Questions and answers on a minibinder for a bacterial sugar epimerase

The target is a sugar epimerase from Bacteria, and the sequence shown may be one domain of it: MSGPRLIPGGLHRDARGEVRFVNDFGLEGVDRFYAVSPATVGEVRGWVGHLREAKWFFVTRGVIEVGVVRPKVWGQVSANDEIQRFRLDADHPAILEVPPGHYTGSVARTGGAILLVFSTGKMADAKTDDFRMPSVAWEISE

The starting binder is a minibinder of 87 residues: QVDATSPEEIRRLFESFMKAFKAEARKSKKAKRVYSIEFKIRGNGSPLTFRIKLKIDEEMLDLMTQIMRAKFTKRGYSFSYKIKKIQ

Predicted structure:
Amino acid sequence: MSGPRLIPGGLHRDARGEVRFVNDFGLEGVDRFYAVSPATVGEVRGWVGHLREAKWFFVTRGVIEVGVVRPKVWGQVSANDEIQRFRLDADHPAILEVPPGHYTGSVARTGGAILLVFSTGKMADAKTDDFRMPSVAWEISE
Amino acid sequence: QVDATSPEEIRRLFESFMKAFKAEARKSKKAKRVYSIEFKIRGNGSPLTFRIKLKIDEEMLDLMTQIMRAKFTKRGYSFSYKIKKIQ
């Protein structure tokens, strides 16, 4: 079973502005996307898990940390669950790819951050593949 | 590593977790009941006992106790609880 990984991208900046890109992410399998604008710096949003859906995370503004957990038992919390932490920084563009079988949570580290989330699966299937855990289930803090 | 002998740490952690769980419980739209619960948490010294009343749905209560057990045992503390009354 694959774990989460970063797909690195780049940033081009000149007098006319900026272009953020991730050329190695071709949107294969993406069926939906949405944007999240967290209201509060430091507040953990999560945890959301999927057994069939994959997700890709991309920050277009600011900094968001994403925690990724494959718990020992799905739907439960144990002391030896491990969290993988990824800092997504608009100044160092990258896609975070999260396979099925993981919970994710996020926390904004800067005000005004914007996170794009791409996902697989149809809306009808999404209703049966949406698992939630309290924000305190796992700790993202460094 | 934090020393497992600090009653002050246990009180601070318990209060912090309880505040967070009360906030999470308020978000739930499921049917809630009032639970009178006794918690016992111990490091090296005498156990600390916490007695609380909590209005919470059964699913969130189960998750709360799982999460608290994980957090305290990860820090080397023992954790147990008993539901004294359900209203």

Every structure and every binding outcome described here was computed, and none was measured in a laboratory.

1. What is the predicted effect of L63H+K71E on binding to the target, when the starting design is the parent? Negative, and by a large margin. Both mutations sit in helix 2 of the binder. In the parent, Leu63 rests on the target's Met133 and Pro134, while Lys71 hydrogen-bonds to the backbone of Val136 and forms a salt bridge with Glu139. The variant has no reliably modelled pose, so its new contacts can't be read. A likely factor is charge: Glu71 would face the target's Glu139, like against like. His63 may contribute too, and the pair can't be separated.

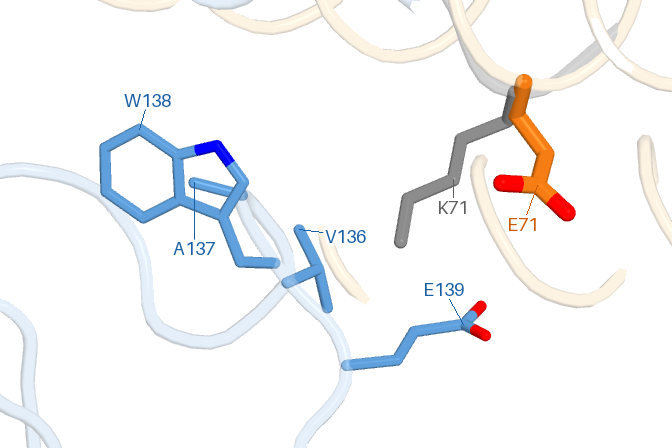
Close-up of K71E, with the variant laid onto the earlier design's pose: old side chain gray, new one orange, and the target's Val136, Ala137, Trp138 and Glu139 blue. Here and below, any dashes link polar atoms that lie close in one sampled model; the text goes by what most predictions agree on, which may be fewer bonds.

2. True or false: the I67Q+K71F variant is predicted to bind the target less tightly than the parent, still the starting design. True, it is predicted to bind much less tightly. Ile67, in helix 2, is greasy and central in the parent, touching the target's Val77, Pro134, Val136 and Ala137. Lys71 is the residue paired with Glu139. The model gives no trustworthy placement for either new side chain. One plausible reason is that Gln67 puts a polar group among apolar neighbors, though the loss of the lysine's charge could also matter.

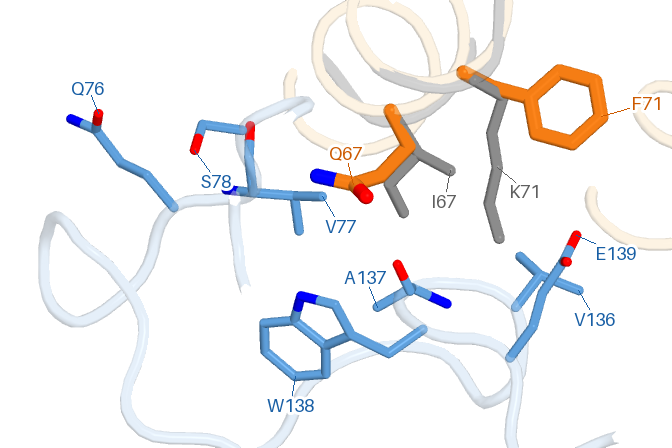
Close-up of I67Q and K71F, with the variant laid onto the earlier design's pose, beside target residues including Val77, Val136, Ala137 and Glu139.

3. My supervisor asked me to check this, so I would be grateful for your help: is the A20F+A70E version predicted to be a better binder than the parent? No, it is predicted to be a poorer one. Ala20, in helix 1, only grazes the target's Val136, and Ala70, in helix 2, lies against Ser78 and Ala79. Both are small. The variant's interface isn't modelled with confidence, so the cause stays open. Perhaps the bulkier side chains crowd a close approach between the helices and the target, but nothing shows which mutation does the harm.

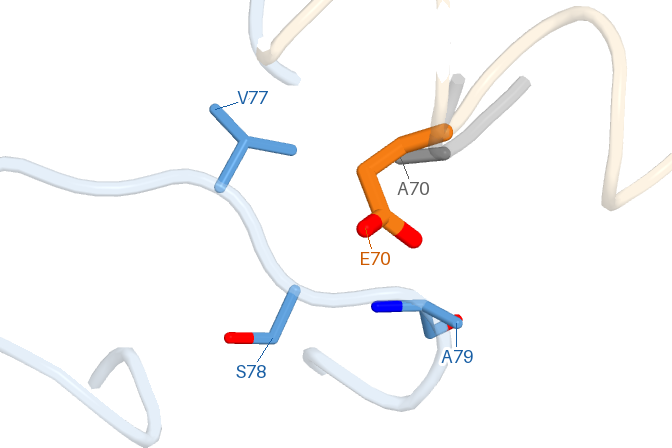
Close-up of A70E, with the target's Val77, Ser78 and Ala79.

4. I'd be much obliged if you could tell me whether E24M is predicted to improve the affinity of this binder for the target. No, affinity is predicted to drop. Glu24, in helix 1, lies on the target's Pro134 and hydrogen-bonds to Ser135. Methionine can still offer a greasy surface to the proline, but it can't replace the carboxylate in that hydrogen bond, which may be part of the cost. The new side chain's position is uncertain in the model, so this remains a guess.

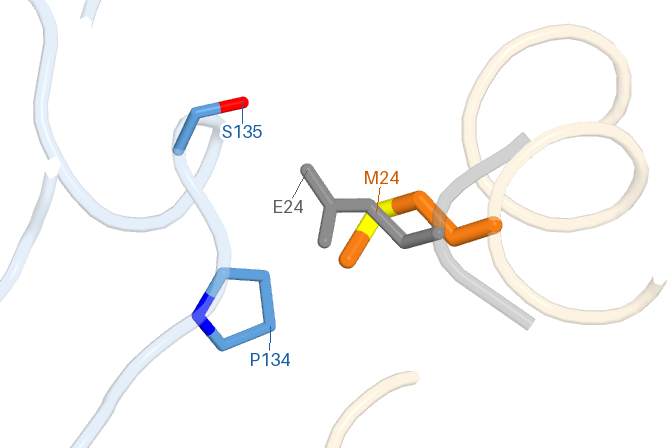
Close-up of E24M, with the target's Pro134 and Ser135.

5. What is the predicted effect of E24F on binding to the target? Positive. The hydrogen bond to the target's Ser135 goes, as it would with methionine, but Phe24 spreads over Arg132, Met133 and Pro134, where Glu24 had packed on the proline alone. The broad aromatic ring probably repays the lost polar contact. The neighbors also shift: Phe17 now meets Val136, Phe21 moves from Val136 to Pro134, and Lys74 reaches Ala79, while Ile67 leaves Val136 and Lys71 no longer packs on Glu139. E24F is carried forward, and this variant becomes the parent.

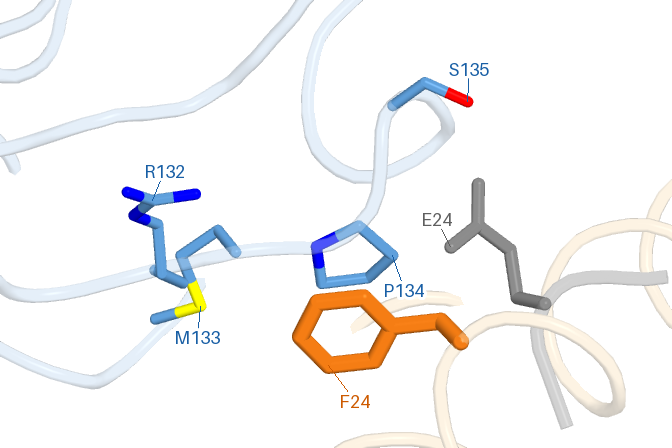
Close-up of E24F, with the target's Arg132, Met133, Pro134 and Ser135.

6. True or false: the R75Y variant is predicted to bind the target less tightly than the parent. False; binding is predicted to be roughly equal. Arg75, toward the end of helix 2, forms a salt bridge with the target's Glu139. Tyr75 has no positive charge to do so and makes only slight contact with that residue. Elsewhere, Lys71 gains packing on Val136 and Ala70 loses Ala79. It may be that Lys71, also positively charged and nearby, makes the arginine's salt bridge less critical here. The parent is unchanged and keeps Arg75.

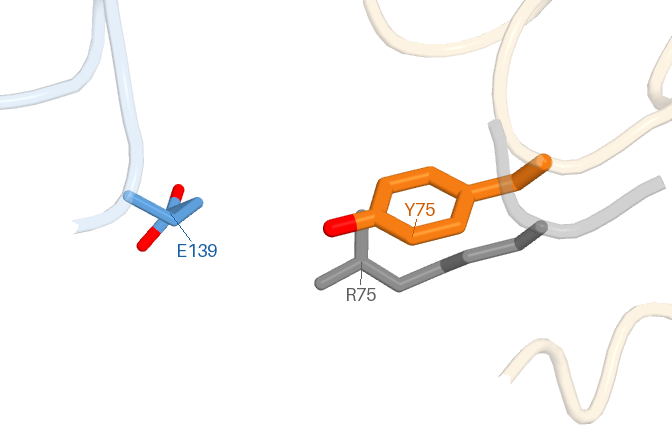
Close-up of R75Y, with the target's Glu139.

7. My supervisor asked me to check this, so I would be grateful for your help: is the R33S+K74R version predicted to be a better binder than the parent? Yes, it is predicted to be the better binder. Residue 33, in the binder's first strand, touches nothing steadily on the target, either as arginine or as serine. Residue 74, in helix 2, lies against the target's Ala79 before and after, and its positive charge is kept. The listed contacts therefore don't explain the gain, and it can't be assigned to either mutation. Both are carried forward alongside E24F in the new parent.

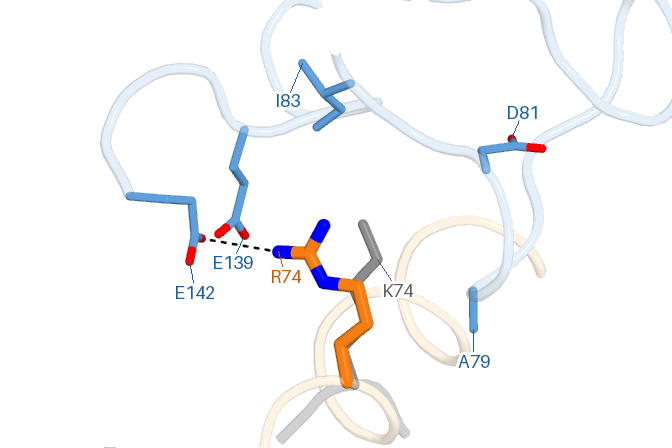
Close-up of K74R, with target residues including Ala79, Asp81 and Glu139.

8. I'd be much obliged if you could tell me whether I67F is predicted to improve the affinity of this binder for the target. No, affinity is predicted to drop sharply. Ile67 touches the target's Val77, Pro134 and Ala137; Phe67 keeps Ala137 and gains Val136 but gives up the other two. The disturbance spreads, as Phe17 loses Val136 and Gln66 loses its hydrogen bond to the backbone of Val77. New contacts from Ala70, Lys71 and Thr73 don't make up for it. The ring is probably too large for the space the isoleucine fills.

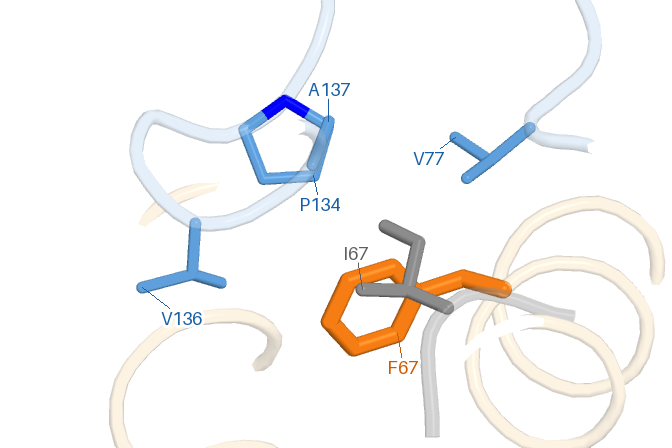
Close-up of I67F, with the target's Val77, Pro134, Val136 and Ala137.

9. What is the predicted effect of Q66Y+R74W on binding to the target? Negative, and strongly so. Both residues are in helix 2. Gln66 lies along the target's Gln76 and hydrogen-bonds to the backbone of Val77, while Arg74 covers Ala79. The model can't place the variant's side chains dependably. Two larger aromatic groups arriving together may simply be too bulky for this stretch of the target, but the share of each mutation is unknown.

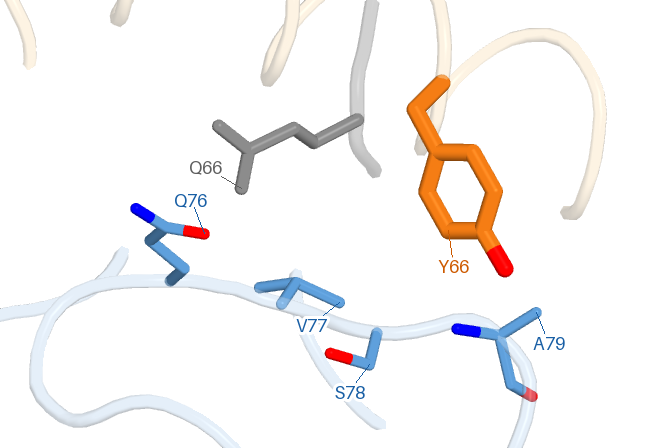
Close-up of Q66Y, with the target's Gln76, Val77, Ser78 and Ala79.

10. True or false: the I67V variant is predicted to bind the target less tightly than the parent. False; the two are predicted to bind about equally. Val67 stays on the target's Val77 and Ala137, and exchanges Pro134 for Val136. Thr73 also comes to rest on Ala79, and Arg74 gains a hydrogen bond to the backbone of Ala137. Valine is only slightly smaller than isoleucine and just as apolar, which probably explains why so little changes. Ile67 stays in the parent.

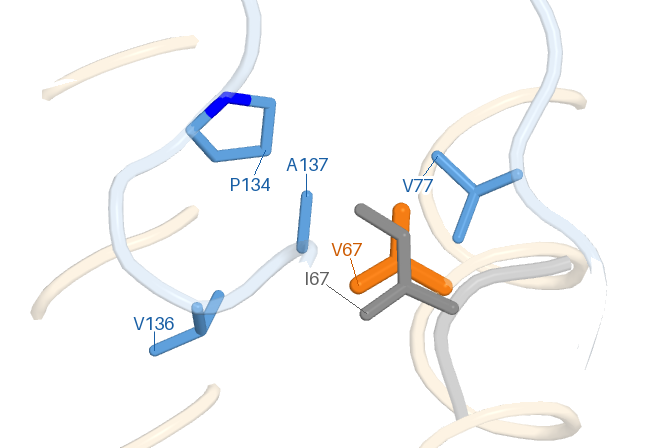
Close-up of I67V, with the target's Val77, Pro134, Val136 and Ala137.

11. My supervisor asked me to check this, so I would be grateful for your help: is the F24L+A70Y version predicted to be a better binder than the parent? No, it is predicted to be a much poorer one. Leu24 holds only Pro134 of the three target residues that Phe24 covers, losing Arg132 and Met133. Tyr70 gives up Ser78, keeps Ala79, and adds Val77, Asp81 and Trp138. So residue 70 touches more of the target, yet the variant fares far worse, a reminder that more contacts need not mean better predicted binding. The smaller side chain at 24 may be one cause, and the bulk at 70 another.

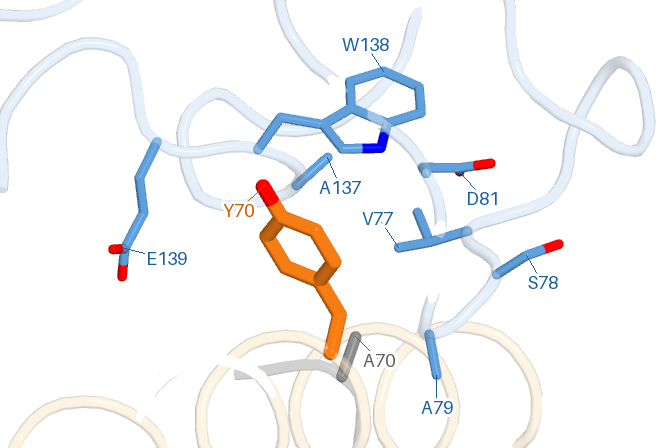
Close-up of A70Y, with target residues including Val77, Ser78, Ala79, Asp81 and Trp138.

12. I'd be much obliged if you could tell me whether A31P+K71F is predicted to improve the affinity of this binder for the target. Yes, affinity is predicted to improve. Residue 31 lies in a loop with no steady target contact, before or after. At 71, the lysine's salt bridge with Glu139 is exchanged for aromatic packing on Val136. Ile67 also reaches Val136, Thr73 rests on Ala79, and Arg74 hydrogen-bonds to the backbone of Ala137. Greasy packing on the valine may outweigh the lost charge pair, though A31P could contribute in ways the contacts don't show. Both mutations join E24F, R33S and K74R in the new parent.

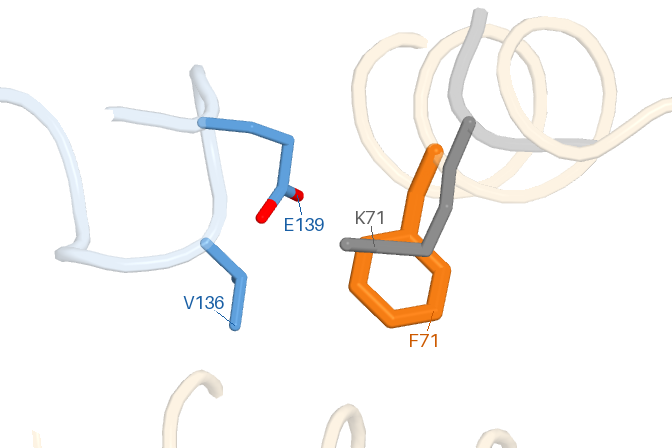
Close-up of K71F, with the target's Val136 and Glu139.

13. What is the predicted effect of F24N+R74V on binding to the target? Negative, by a wide margin. Phe24 covers the target's Arg132, Met133 and Pro134. Arg74 now does three jobs: it packs on Ala79, hydrogen-bonds to the backbone of Ala137 and forms a salt bridge with Glu139. The variant's pose is too uncertain to read. Asparagine is small and polar where a ring had been, and valine can't form a salt bridge, so either loss could plausibly hurt.

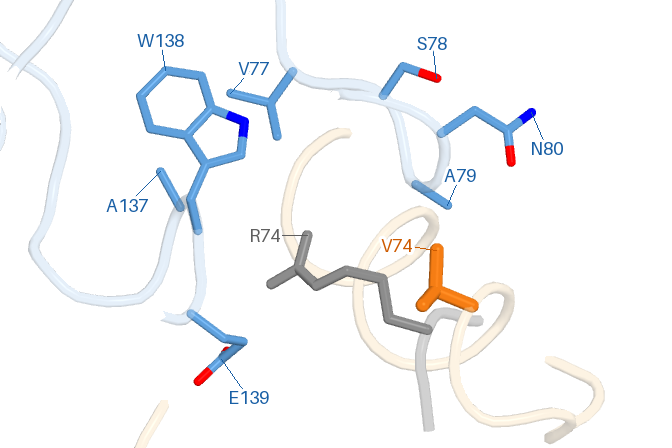
Close-up of R74V, with the variant laid onto the earlier design's pose, beside target residues including Ala79, Ala137 and Glu139.

14. True or false: the F21Y+R74Y variant is predicted to bind the target less tightly than the parent. True, it is predicted to bind far less tightly. Tyr21, in helix 1, stays on the target's Pro134, just as Phe21 does. Tyr74 packs on Glu139 but loses Ala79, the backbone hydrogen bond at Ala137 and the salt bridge. Gln66 also leaves Val77. The missing positive charge at 74 is a reasonable suspect, although the added hydroxyl at 21 can't be cleared.

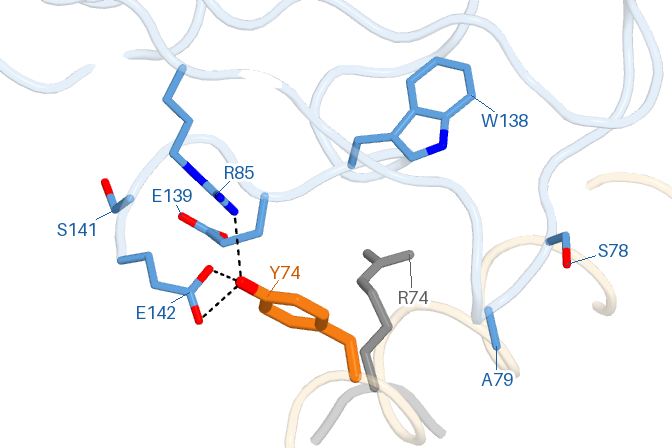
Close-up of R74Y, with target residues including Ser78, Ala79, Trp138 and Glu139.

15. My supervisor asked me to check this, so I would be grateful for your help: is the F24E version predicted to be a better binder than the parent? No, it is predicted to be a poorer one. This puts back the starting design's residue, and Glu24 again touches only Pro134, without Arg132 or Met133. Phe71 swings from Val136 to Glu139, Gln66 loses its packing on Val77, and Arg74 loses its hydrogen bond to the backbone of Ala137. A smaller, charged side chain probably can't cover this patch as the aromatic ring does.

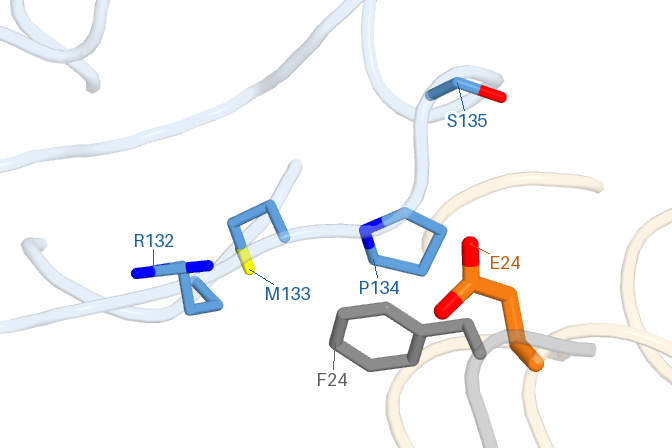
Close-up of F24E, with the target's Arg132, Met133, Pro134 and Ser135.

16. I'd be much obliged if you could tell me whether F71L+R75M is predicted to improve the affinity of this binder for the target. No, affinity is predicted to fall a long way. Leu71 leaves Val136 and merely brushes Glu139, while Met75 makes no steady contact, ending the arginine's salt bridge with Glu139. Gln66 loses Val77 and Ile67 loses Val136; Ala70 gains Val77. With Lys71 already gone, removing Arg75 may cost more than it did in the earlier tyrosine variant, but the loss of the ring at 71 is an equally fair suspect.

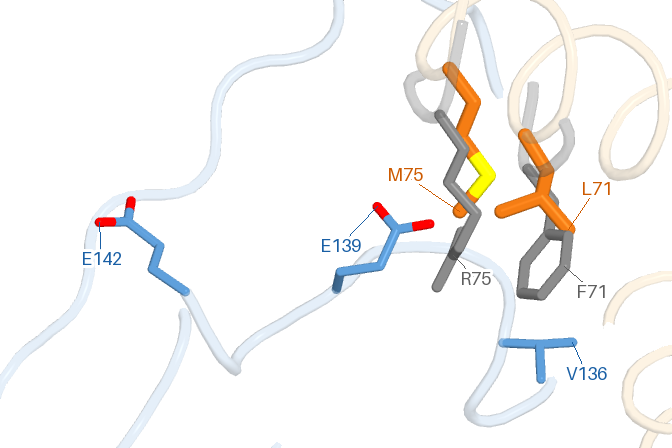
Close-up of F71L and R75M, with the target's Val136, Glu139 and Glu142.

17. What is the predicted effect of L63F+R74D on binding to the target? Negative, and heavily so. Leu63 packs on the target's Met133, and Arg74 holds Ala79, Ala137 and Glu139. No dependable pose emerges for the variant. The plainest explanation is charge, since Asp74 would set a negative group near the target's negative Glu139, where a positive one had been. Phe63 is bulkier than leucine and may add to the trouble.

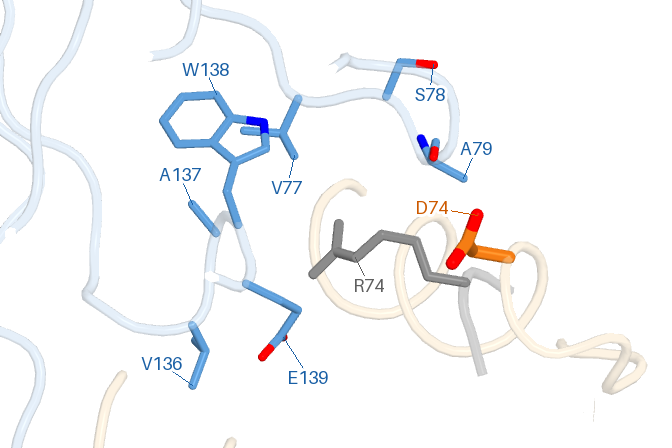
Close-up of R74D, with the variant laid onto the earlier design's pose, beside target residues including Ala79, Ala137 and Glu139.

18. True or false: the F21L+F24Y variant is predicted to bind the target less tightly than the parent. True, it is predicted to bind less tightly. Leu21 keeps Pro134 and even adds Val136, while Tyr24 keeps Met133 and Pro134 but loses Arg132. Farther off, Phe71 trades Val136 for Glu139, and Arg74 loses both its hydrogen bond to the backbone of Ala137 and its salt bridge. The tyrosine's polar hydroxyl may suit this greasy patch less well, but the two mutations can't be told apart.

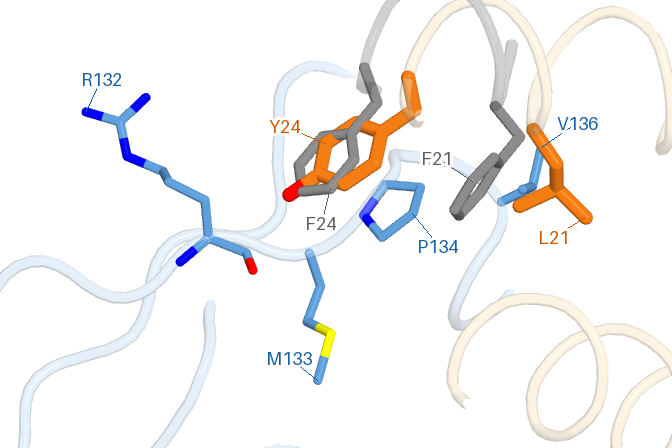
Close-up of F21L and F24Y, with the target's Arg132, Met133, Pro134 and Val136.

19. My supervisor asked me to check this, so I would be grateful for your help: is the F17Y+L63I version predicted to be a better binder than the parent? No, it is predicted to be a poorer one. The direct contacts look sound: Tyr17 stays on the target's Val136, and Ile63 keeps Met133 and adds Pro134. The visible losses are elsewhere, with Phe71 moving from Val136 to Glu139 and Arg74 losing its hydrogen bond to the backbone of Ala137. Slight changes of shape or polarity may upset the fit, but the contacts don't settle the matter.

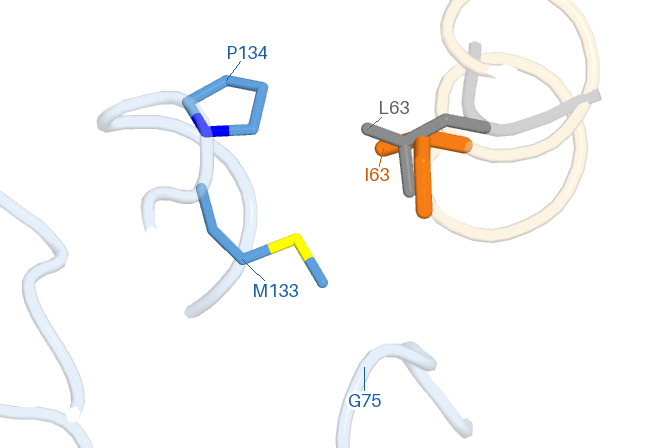
Close-up of L63I, with the target's Gly75, Met133 and Pro134.

The best design overall is the variant from question 12, carrying E24F, R33S, K74R, A31P and K71F, and it is predicted to bind far better than the starting design: QVDATSPEEIRRLFESFMKAFKAFARKSKKPKSVYSIEFKIRGNGSPLTFRIKLKIDEEMLDLMTQIMRAFFTRRGYSFSYKIKKIQ

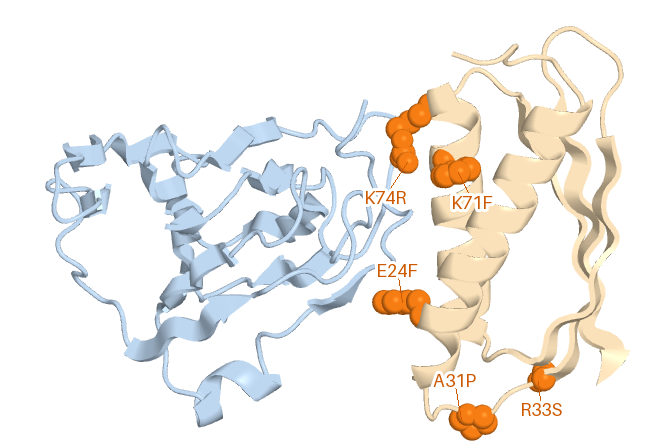
The whole final complex, with the target pale blue, the binder pale orange, and the side chains that differ from the start shown as orange spheres.

What does this target want from a binder? The predictions favor two helices that set a greasy surface against Met133, Pro134 and Val136, with positive charge beside Glu139. Position 24 gives the clearest lesson: phenylalanine is favored over glutamate in both directions, and methionine did not help in the starting design. Position 67 wants a mid-sized apolar side chain; isoleucine and valine are about equal, while phenylalanine is too much. Phenylalanines at 17 and 21 and leucine at 63 are worth keeping, though their replacements were tried only in pairs.

Position 71 accepts lysine or phenylalanine, with phenylalanine part of a favorable pair; glutamate and leucine appeared only in poor ones. Arginine is the choice at 74, where tryptophan, valine, tyrosine and aspartate all came in pairs that fared far worse. Arginine at 75 could be swapped for tyrosine without loss while Lys71 was present, so its worth may depend on its neighbors. Glutamine at 66 and small alanines at 20 and 70 also look sensible, again on paired evidence. Avoid negative charge near Glu139, bulk where the helices sit close, and the assumption that a variant with added contacts will be predicted to bind more tightly.